The target is a Phage-Barnase-EndoU-ColicinE5/D-RelE like nuclease 3 domain-containing protein from Eubacteriales.

Target sequence, possibly a single domain: MNSHDNLFPVGIYNSLFNKILSITLPCGKIYQSGGLHKHISNRHPDCLKYLNSIPDIIDSPDYIGINPHEAKSIELVKKYDSNILVGIKLDLSKNYLYVASLYEISDAKVNRRLHGGRLKPFKKC

Starting minibinder: MAFSEKEVEELFEEMLNFEGFSEGQKKNVRKMIKKYRSLSDEEKRQKYLQFMRNPLEFAKKEEAKQ

Computed backbone of the complex, before any changes:
């Protein structure tokens, strides 16, 4: 294991995400690199308190969707005091899923994305 | 629970390889892993989430139960 692959597992990809969104990401472990904390502290410092919530967001998101500008990715949204979005991407070279982003989105943005079809309610099928 | 017991057990073992755990903490978490399949579905979900949220804090609580 090389030092650049210090990947920390934070969840398991639910196969229902593929069914609901009609996509084919691999159903396996989702990782977080050691650099995510630094990335969030630089870009979205108010969201650092939600780092420990990533497992809950993966386990039981309120909404799921696809960012139309990013291939091989998924967005998971969970409502706390704010709506928290976790972006997950497939690393094509090493073929694993990882948390790429963590940030807040407004209720208005969630509602627009629901009406536009970018986000869908997450439910058991 | 949506995930297989085997997948969760493997994930717990993978996380114990991360730095910060004492050997005593690893031993106590492994005792919980051995019992994981006998837990109710809700207990399994809660143990999984408790561990994934804060693995070191979880390991400290498991150690204190001794």

Every structure and binding outcome here is a computed prediction, not a measurement.

## Step 1: Loops and periphery

What does p.Ser4Asn + p.Glu10Asp + p.Glu19Pro + p.Gln50Glu do to the binder? Only Glu10 reaches the target, grazing its Lys29.

Result: The variant ranks far lower than the parent sequence and has no reliable pose. Contacts don't explain this, though proline might restrict the loop after helix 1.

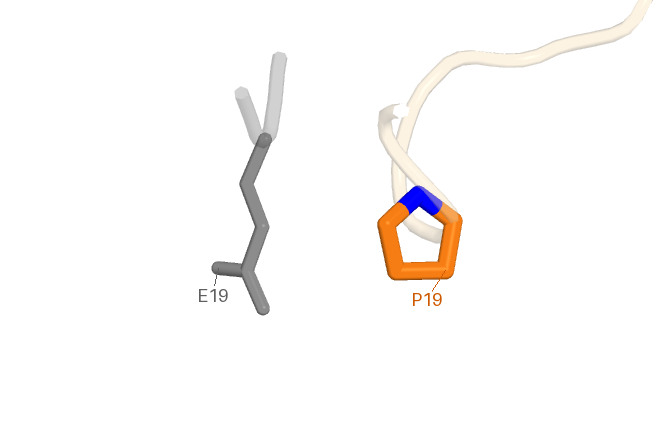
p.Glu19Pro on the parent's pose, with no target residue near enough to draw; close-ups show old side chains gray, new ones orange and target residues blue. Dashes in these pictures mark polar contacts in a single prediction; a bond that most other predictions lack is treated as absent in the text.

## Step 2: Phe18 and Met52

How does p.Ala2Ile + p.Phe18Gly + p.Arg45Lys + p.Met52Ala fare? Ala2 brushes the target's Asn14, Phe18 rests on its Phe8, Arg45 pairs with its Asp59, and Met52 covers its Pro9, Val10 and Pro55.

Result: The predicted effect is negative, and the pose uncertain. Removing two large hydrophobic side chains plausibly costs packing.

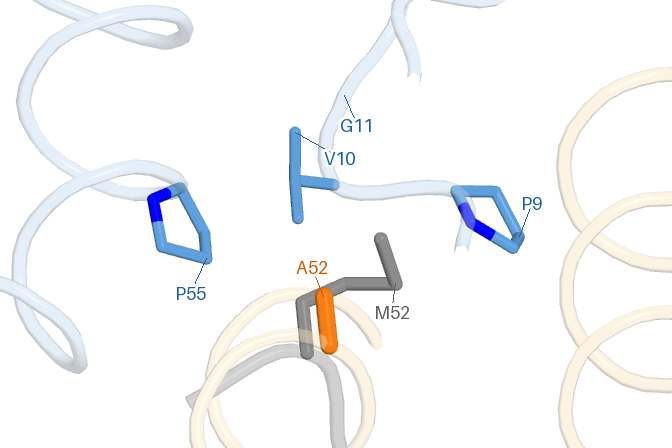
p.Met52Ala on the parent's pose, by target Pro9, Val10 and Pro55.

## Step 3: Across three helices

What about p.Glu13Lys + p.Tyr36Trp + p.Asp41Glu + p.Met52Ala? Only Met52 makes steady contact, with the target's Pro9, Val10 and Pro55.

Result: By the model, this variant is much less likely to bind, with no dependable placement. Alanine may be too short for that patch, although the other mutations could disturb the fold.

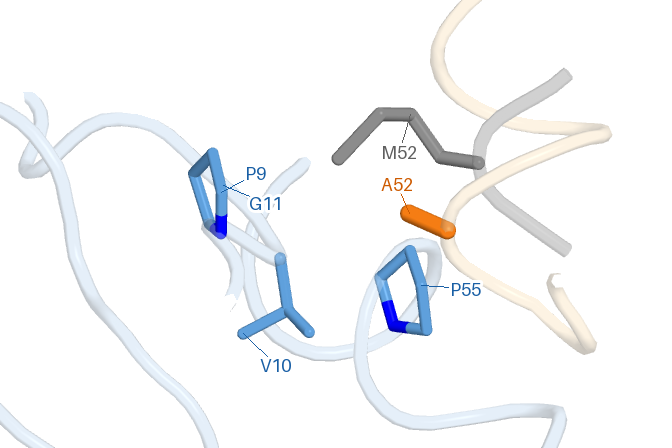
p.Met52Ala beside target Pro9, Val10 and Pro55.

## Step 4: Trading leucine and phenylalanine

Does p.Phe3Leu + p.Leu49Phe help? Phe3, in the opening loop, lies against target Ile12. Leu49, in helix 3, meets target Pro55, Asp56 and Asp59.

Result: It scores far below the parent, without a convincing pose. A rigid ring at 49 may crowd the target's helix, or Leu3 may cover less surface.

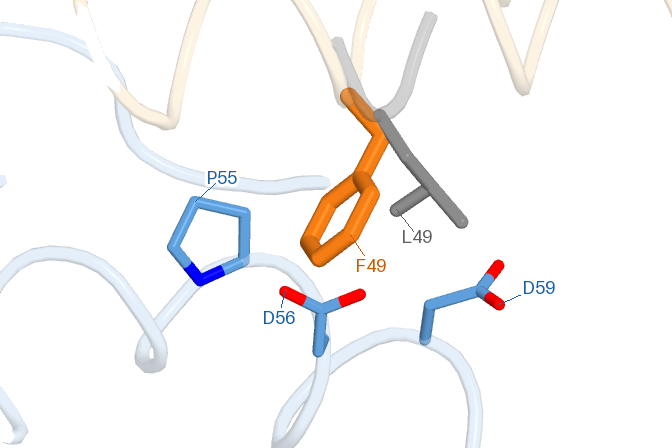
p.Leu49Phe on the parent's pose, facing target Pro55, Asp56 and Asp59.

## Step 5: Arginine at 49

What follows from p.Phe3Leu + p.Glu10Met + p.Tyr48Phe + p.Leu49Arg? Phe3 touches target Ile12, and Leu49 the target's helix. Glu10 skims target Lys29, and Tyr48 skims target Gly11 and Ile12.

Result: The predicted effect is strongly negative, with no trustworthy pose. Arginine might seem suited to the nearby aspartates, but leucine's compact shape may matter more.

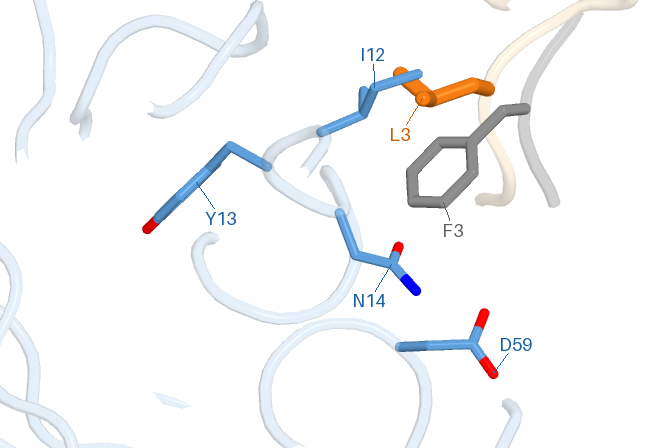
p.Phe3Leu on the parent's pose, near target Ile12, Tyr13, Asn14 and Asp59.

## Step 6: Aromatics in helix 3

Can helix 3 take p.Arg45Trp + p.Leu49Phe? Arg45 forms a salt bridge with target Asp59, which Leu49 also touches.

Result: The pair ranks far lower, and its placement is unresolved. Losing a positive charge while adding two rings probably suits this acidic patch poorly.

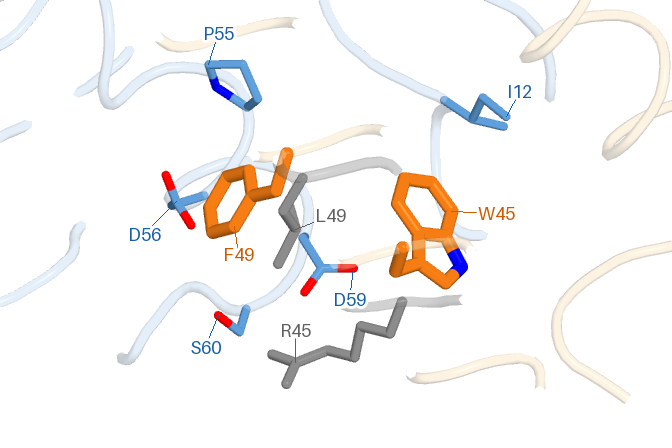
p.Arg45Trp + p.Leu49Phe on the parent's pose, by target Pro55, Asp56 and Asp59.

## Step 7: Conservative swaps

Is p.Ala2Val + p.Glu7Asp + p.Glu14Asp + p.Met52Leu tolerated? Ala2 and Glu7 graze target Asn14 and Ile12, respectively, and Met52 covers its patch. Glu14 lies against target Pro9, pairs with Lys29 and hydrogen-bonds to Tyr31.

Result: The variant scores below the parent, with no clear pose. Aspartate may lack glutamate's reach, and branched leucine may fit differently from flexible methionine.

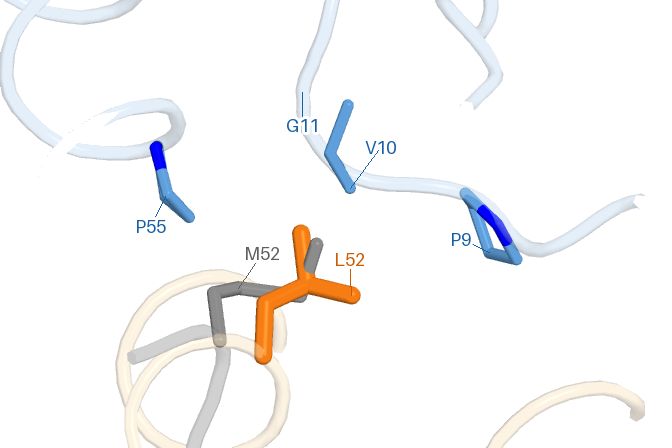
p.Met52Leu beside target Pro9, Val10 and Pro55.

## Step 8: Two salt bridges

What happens with p.Glu14Leu + p.Arg53Glu? Glu14 pairs with target Lys29, and Arg53 with target Asp56.

Result: Predicted binding becomes far less likely, and no pose is reliable. Leucine cannot form a salt bridge, and Glu53 would probably repel the aspartate.

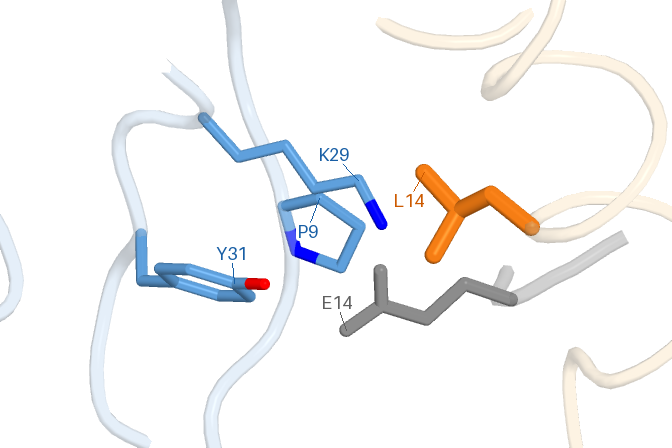
p.Glu14Leu on the parent's pose, by target Pro9, Lys29 and Tyr31.

## Step 9: One face of helix 1

How does p.Glu7Leu + p.Leu11Ile compare? Glu7 only just reaches target Ile12, while Leu11 sits on target Pro9 and Ile12.

Result: It scores far above the parent and replaces it. Leu7 nestles against target Ile12, Gly28 and Lys29, and Ile11 adds Lys29 to the old contacts. Binder Glu10 now pairs with Lys29 and Arg45 touches target Lys124, while Phe3 leaves Ile12. A broader hydrophobic face likely suits the target's strands, including lysine's nonpolar stem, though neither mutation is tested alone.

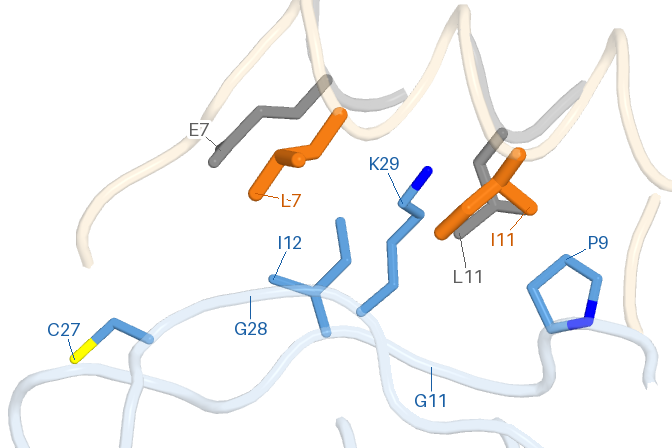
p.Glu7Leu + p.Leu11Ile against target Pro9, Ile12, Gly28 and Lys29.

## Step 10: Positive charges in helix 1

What does p.Ala2Thr + p.Leu7Phe + p.Glu14Arg + p.Met15Lys bring? Ala2 has no steady partner. Leu7 touches target Ile12, Gly28 and Lys29, Glu14 bonds to target Lys29 and Tyr31, and Met15 covers target Phe8 and Pro9.

Result: The predicted effect is heavily negative, leaving the pose in doubt. Arg14 would face a like charge, and Lys15 a hydrophobic surface.

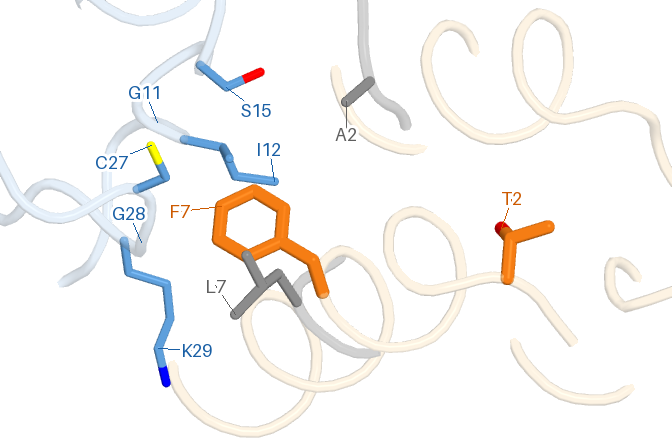
p.Ala2Thr + p.Leu7Phe on the parent's pose, near target Ile12, Ser15, Gly28 and Lys29.

## Step 11: A hydroxyl and an acid

Does p.Phe3Tyr + p.Gln50Glu matter? Neither old residue steadily touches the target in the current parent.

Result: The variant ranks higher and becomes the parent. Tyr3 leans on target Ile12 and hydrogen-bonds to Asp59, and binder Leu49 regains target Pro55. Glu50 makes no steady contact, so tyrosine anchoring the loop is the likelier, though unproven, explanation.

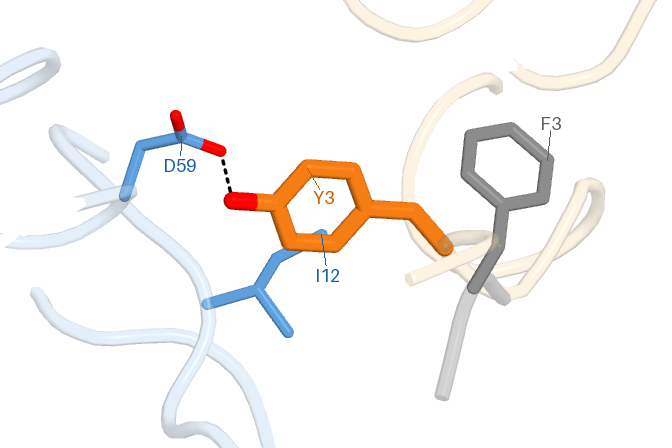
p.Phe3Tyr with target Ile12 and Asp59.

## Step 12: Positions 3 and 52

What comes of p.Tyr3Phe + p.Met52Ala? Tyr3 engages target Ile12 and Asp59, while Met52 spans target Val10 and Pro55.

Result: This scores far below the parent. Phe3 has no steady contact and Ala52 keeps only Pro55, although binder Tyr48 gains a hydrogen bond to the backbone of target Gly11. Both the missing hydroxyl and the shorter side chain may contribute.

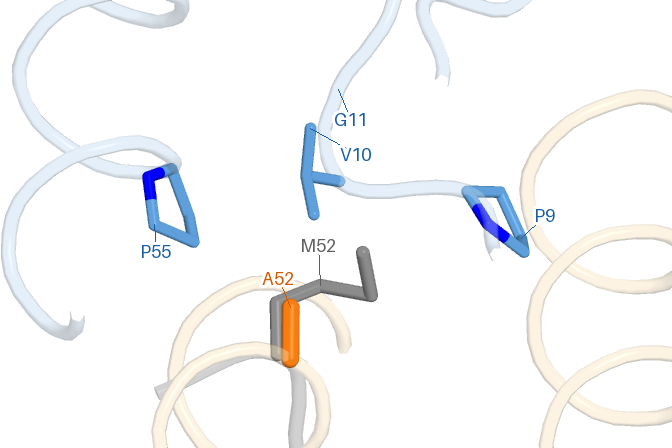
p.Met52Ala near target Pro9, Val10 and Pro55.

## Step 13: Helices 1 and 2

How does p.Lys6Ala + p.Glu9Leu + p.Glu10Asp + p.Asn28Ala perform? Only Glu10 holds the target, through a salt bridge to its Lys29.

Result: By the model it is more likely to bind, so all four mutations carry forward. Asp10 keeps the bridge, the others stay off the interface, and binder Phe18 loses a contact with target Asn6. Contacts don't explain the gain, though alanine and leucine may stabilize the helices. Asp10 and Glu50, both in step 1, are evidently acceptable in this background.

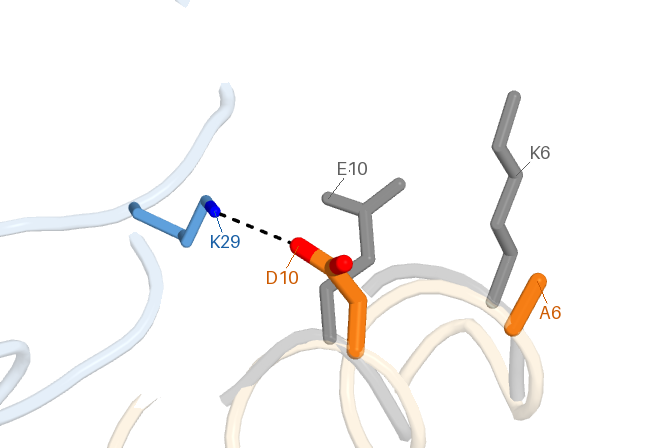
p.Lys6Ala + p.Glu10Asp with target Lys29.

## Step 14: Both contact helices

What is the effect of p.Leu7Ile + p.Glu14Leu + p.Met52Lys + p.Arg53Tyr? Leu7 touches target Ile12 and Lys29, and Met52 the patch around target Val10. Glu14 and Arg53 pair with target Lys29 and Asp56, respectively.

Result: The variant ranks far lower and lacks a credible pose. Giving up two salt bridges while putting charge on a nonpolar patch is a likely cause.

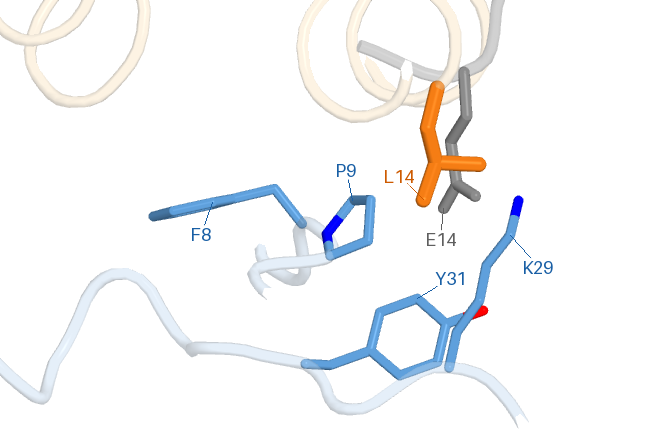
p.Glu14Leu near target Phe8, Pro9, Lys29 and Tyr31.

## Step 15: Neighbors in helix 3

Does p.Tyr48Glu + p.Leu49Met suit the site? Tyr48 rests on target Ile12, and Leu49 on target Pro55 and Asp59.

Result: Modelled binding is much less likely, with no settled pose. Glutamate probably makes a poor partner for isoleucine, and methionine may not reproduce leucine's fit.

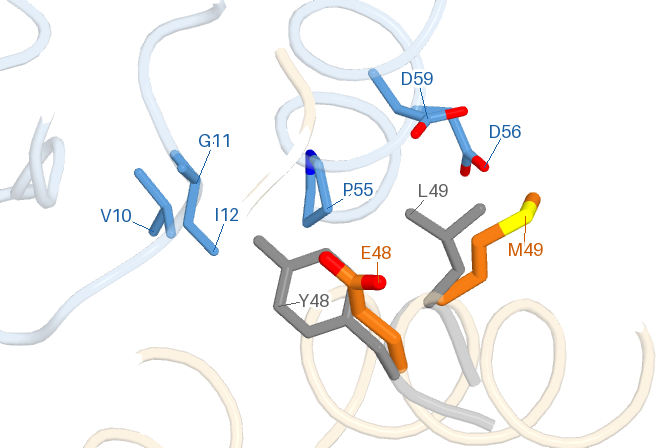
p.Tyr48Glu + p.Leu49Met on the parent's pose, by target Ile12, Pro55 and Asp59.

## Step 16: Size and charge

How about p.Leu7Asp + p.Ile11Tyr + p.Leu49Met + p.Arg53Lys? Leu7 and Ile11 share target Ile12 and Lys29, Leu49 meets target Pro55 and Asp59, and Arg53 pairs with target Asp56.

Result: It scores far below the parent, with no reliable placement. Asp7 removes hydrophobic surface, and Tyr11 may be too bulky.

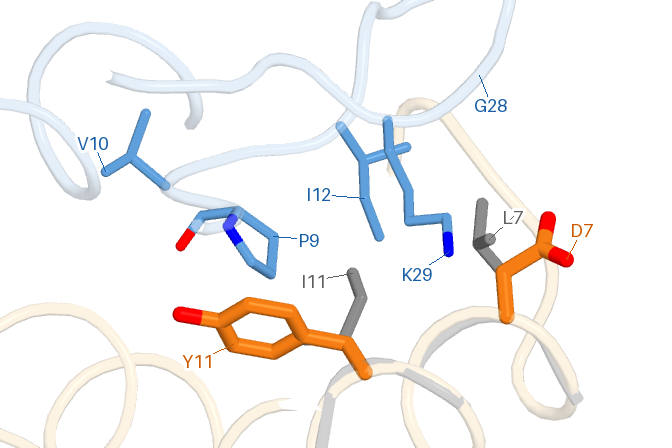
p.Leu7Asp + p.Ile11Tyr on the parent's pose, near target Pro9, Ile12 and Lys29.

## What this target wants

The best design combines steps 9, 11 and 13. It ranks far higher than the start, with a confidently predicted interface.

Its sequence: MAYSEALVLDIFEEMLNFEGFSEGQKKAVRKMIKKYRSLSDEEKRQKYLEFMRNPLEFAKKEEAKQ

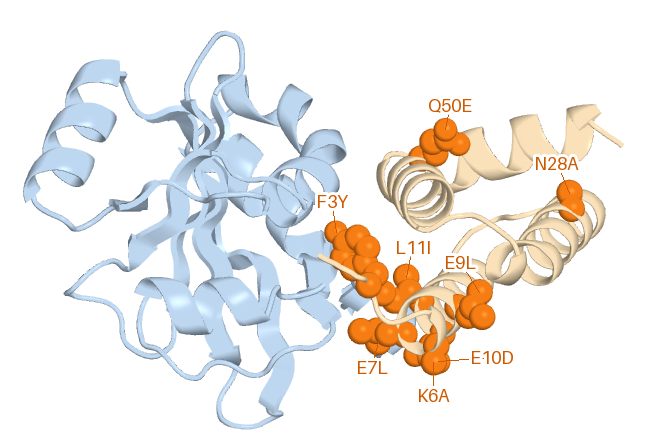
The final complex, with the target pale blue, the binder pale orange and side chains that differ from the start as orange spheres.

The predictions favor a hydrophobic face on the target's strands: binder Leu7, Ile11, Met15 and Tyr48 covering target Phe8, Pro9, Ile12 and the stem of Lys29. Binder Met52 spans target Pro9, Val10 and Pro55, with Leu49 beside it on the target's helix.

Around that core, they favor matched polar partners: binder Asp10 and Glu14 for target Lys29, Arg45 for target Asp59, Arg53 for target Asp56, and Tyr3 donating a hydrogen bond to target Asp59.

They disfavor shrinking Met52, replacing Leu49 or Glu14, enlarging positions 7 and 11, charging the hydrophobic face, and removing or reversing the salt bridges. Since every step combines mutations, these preferences are inferred from patterns rather than isolated tests.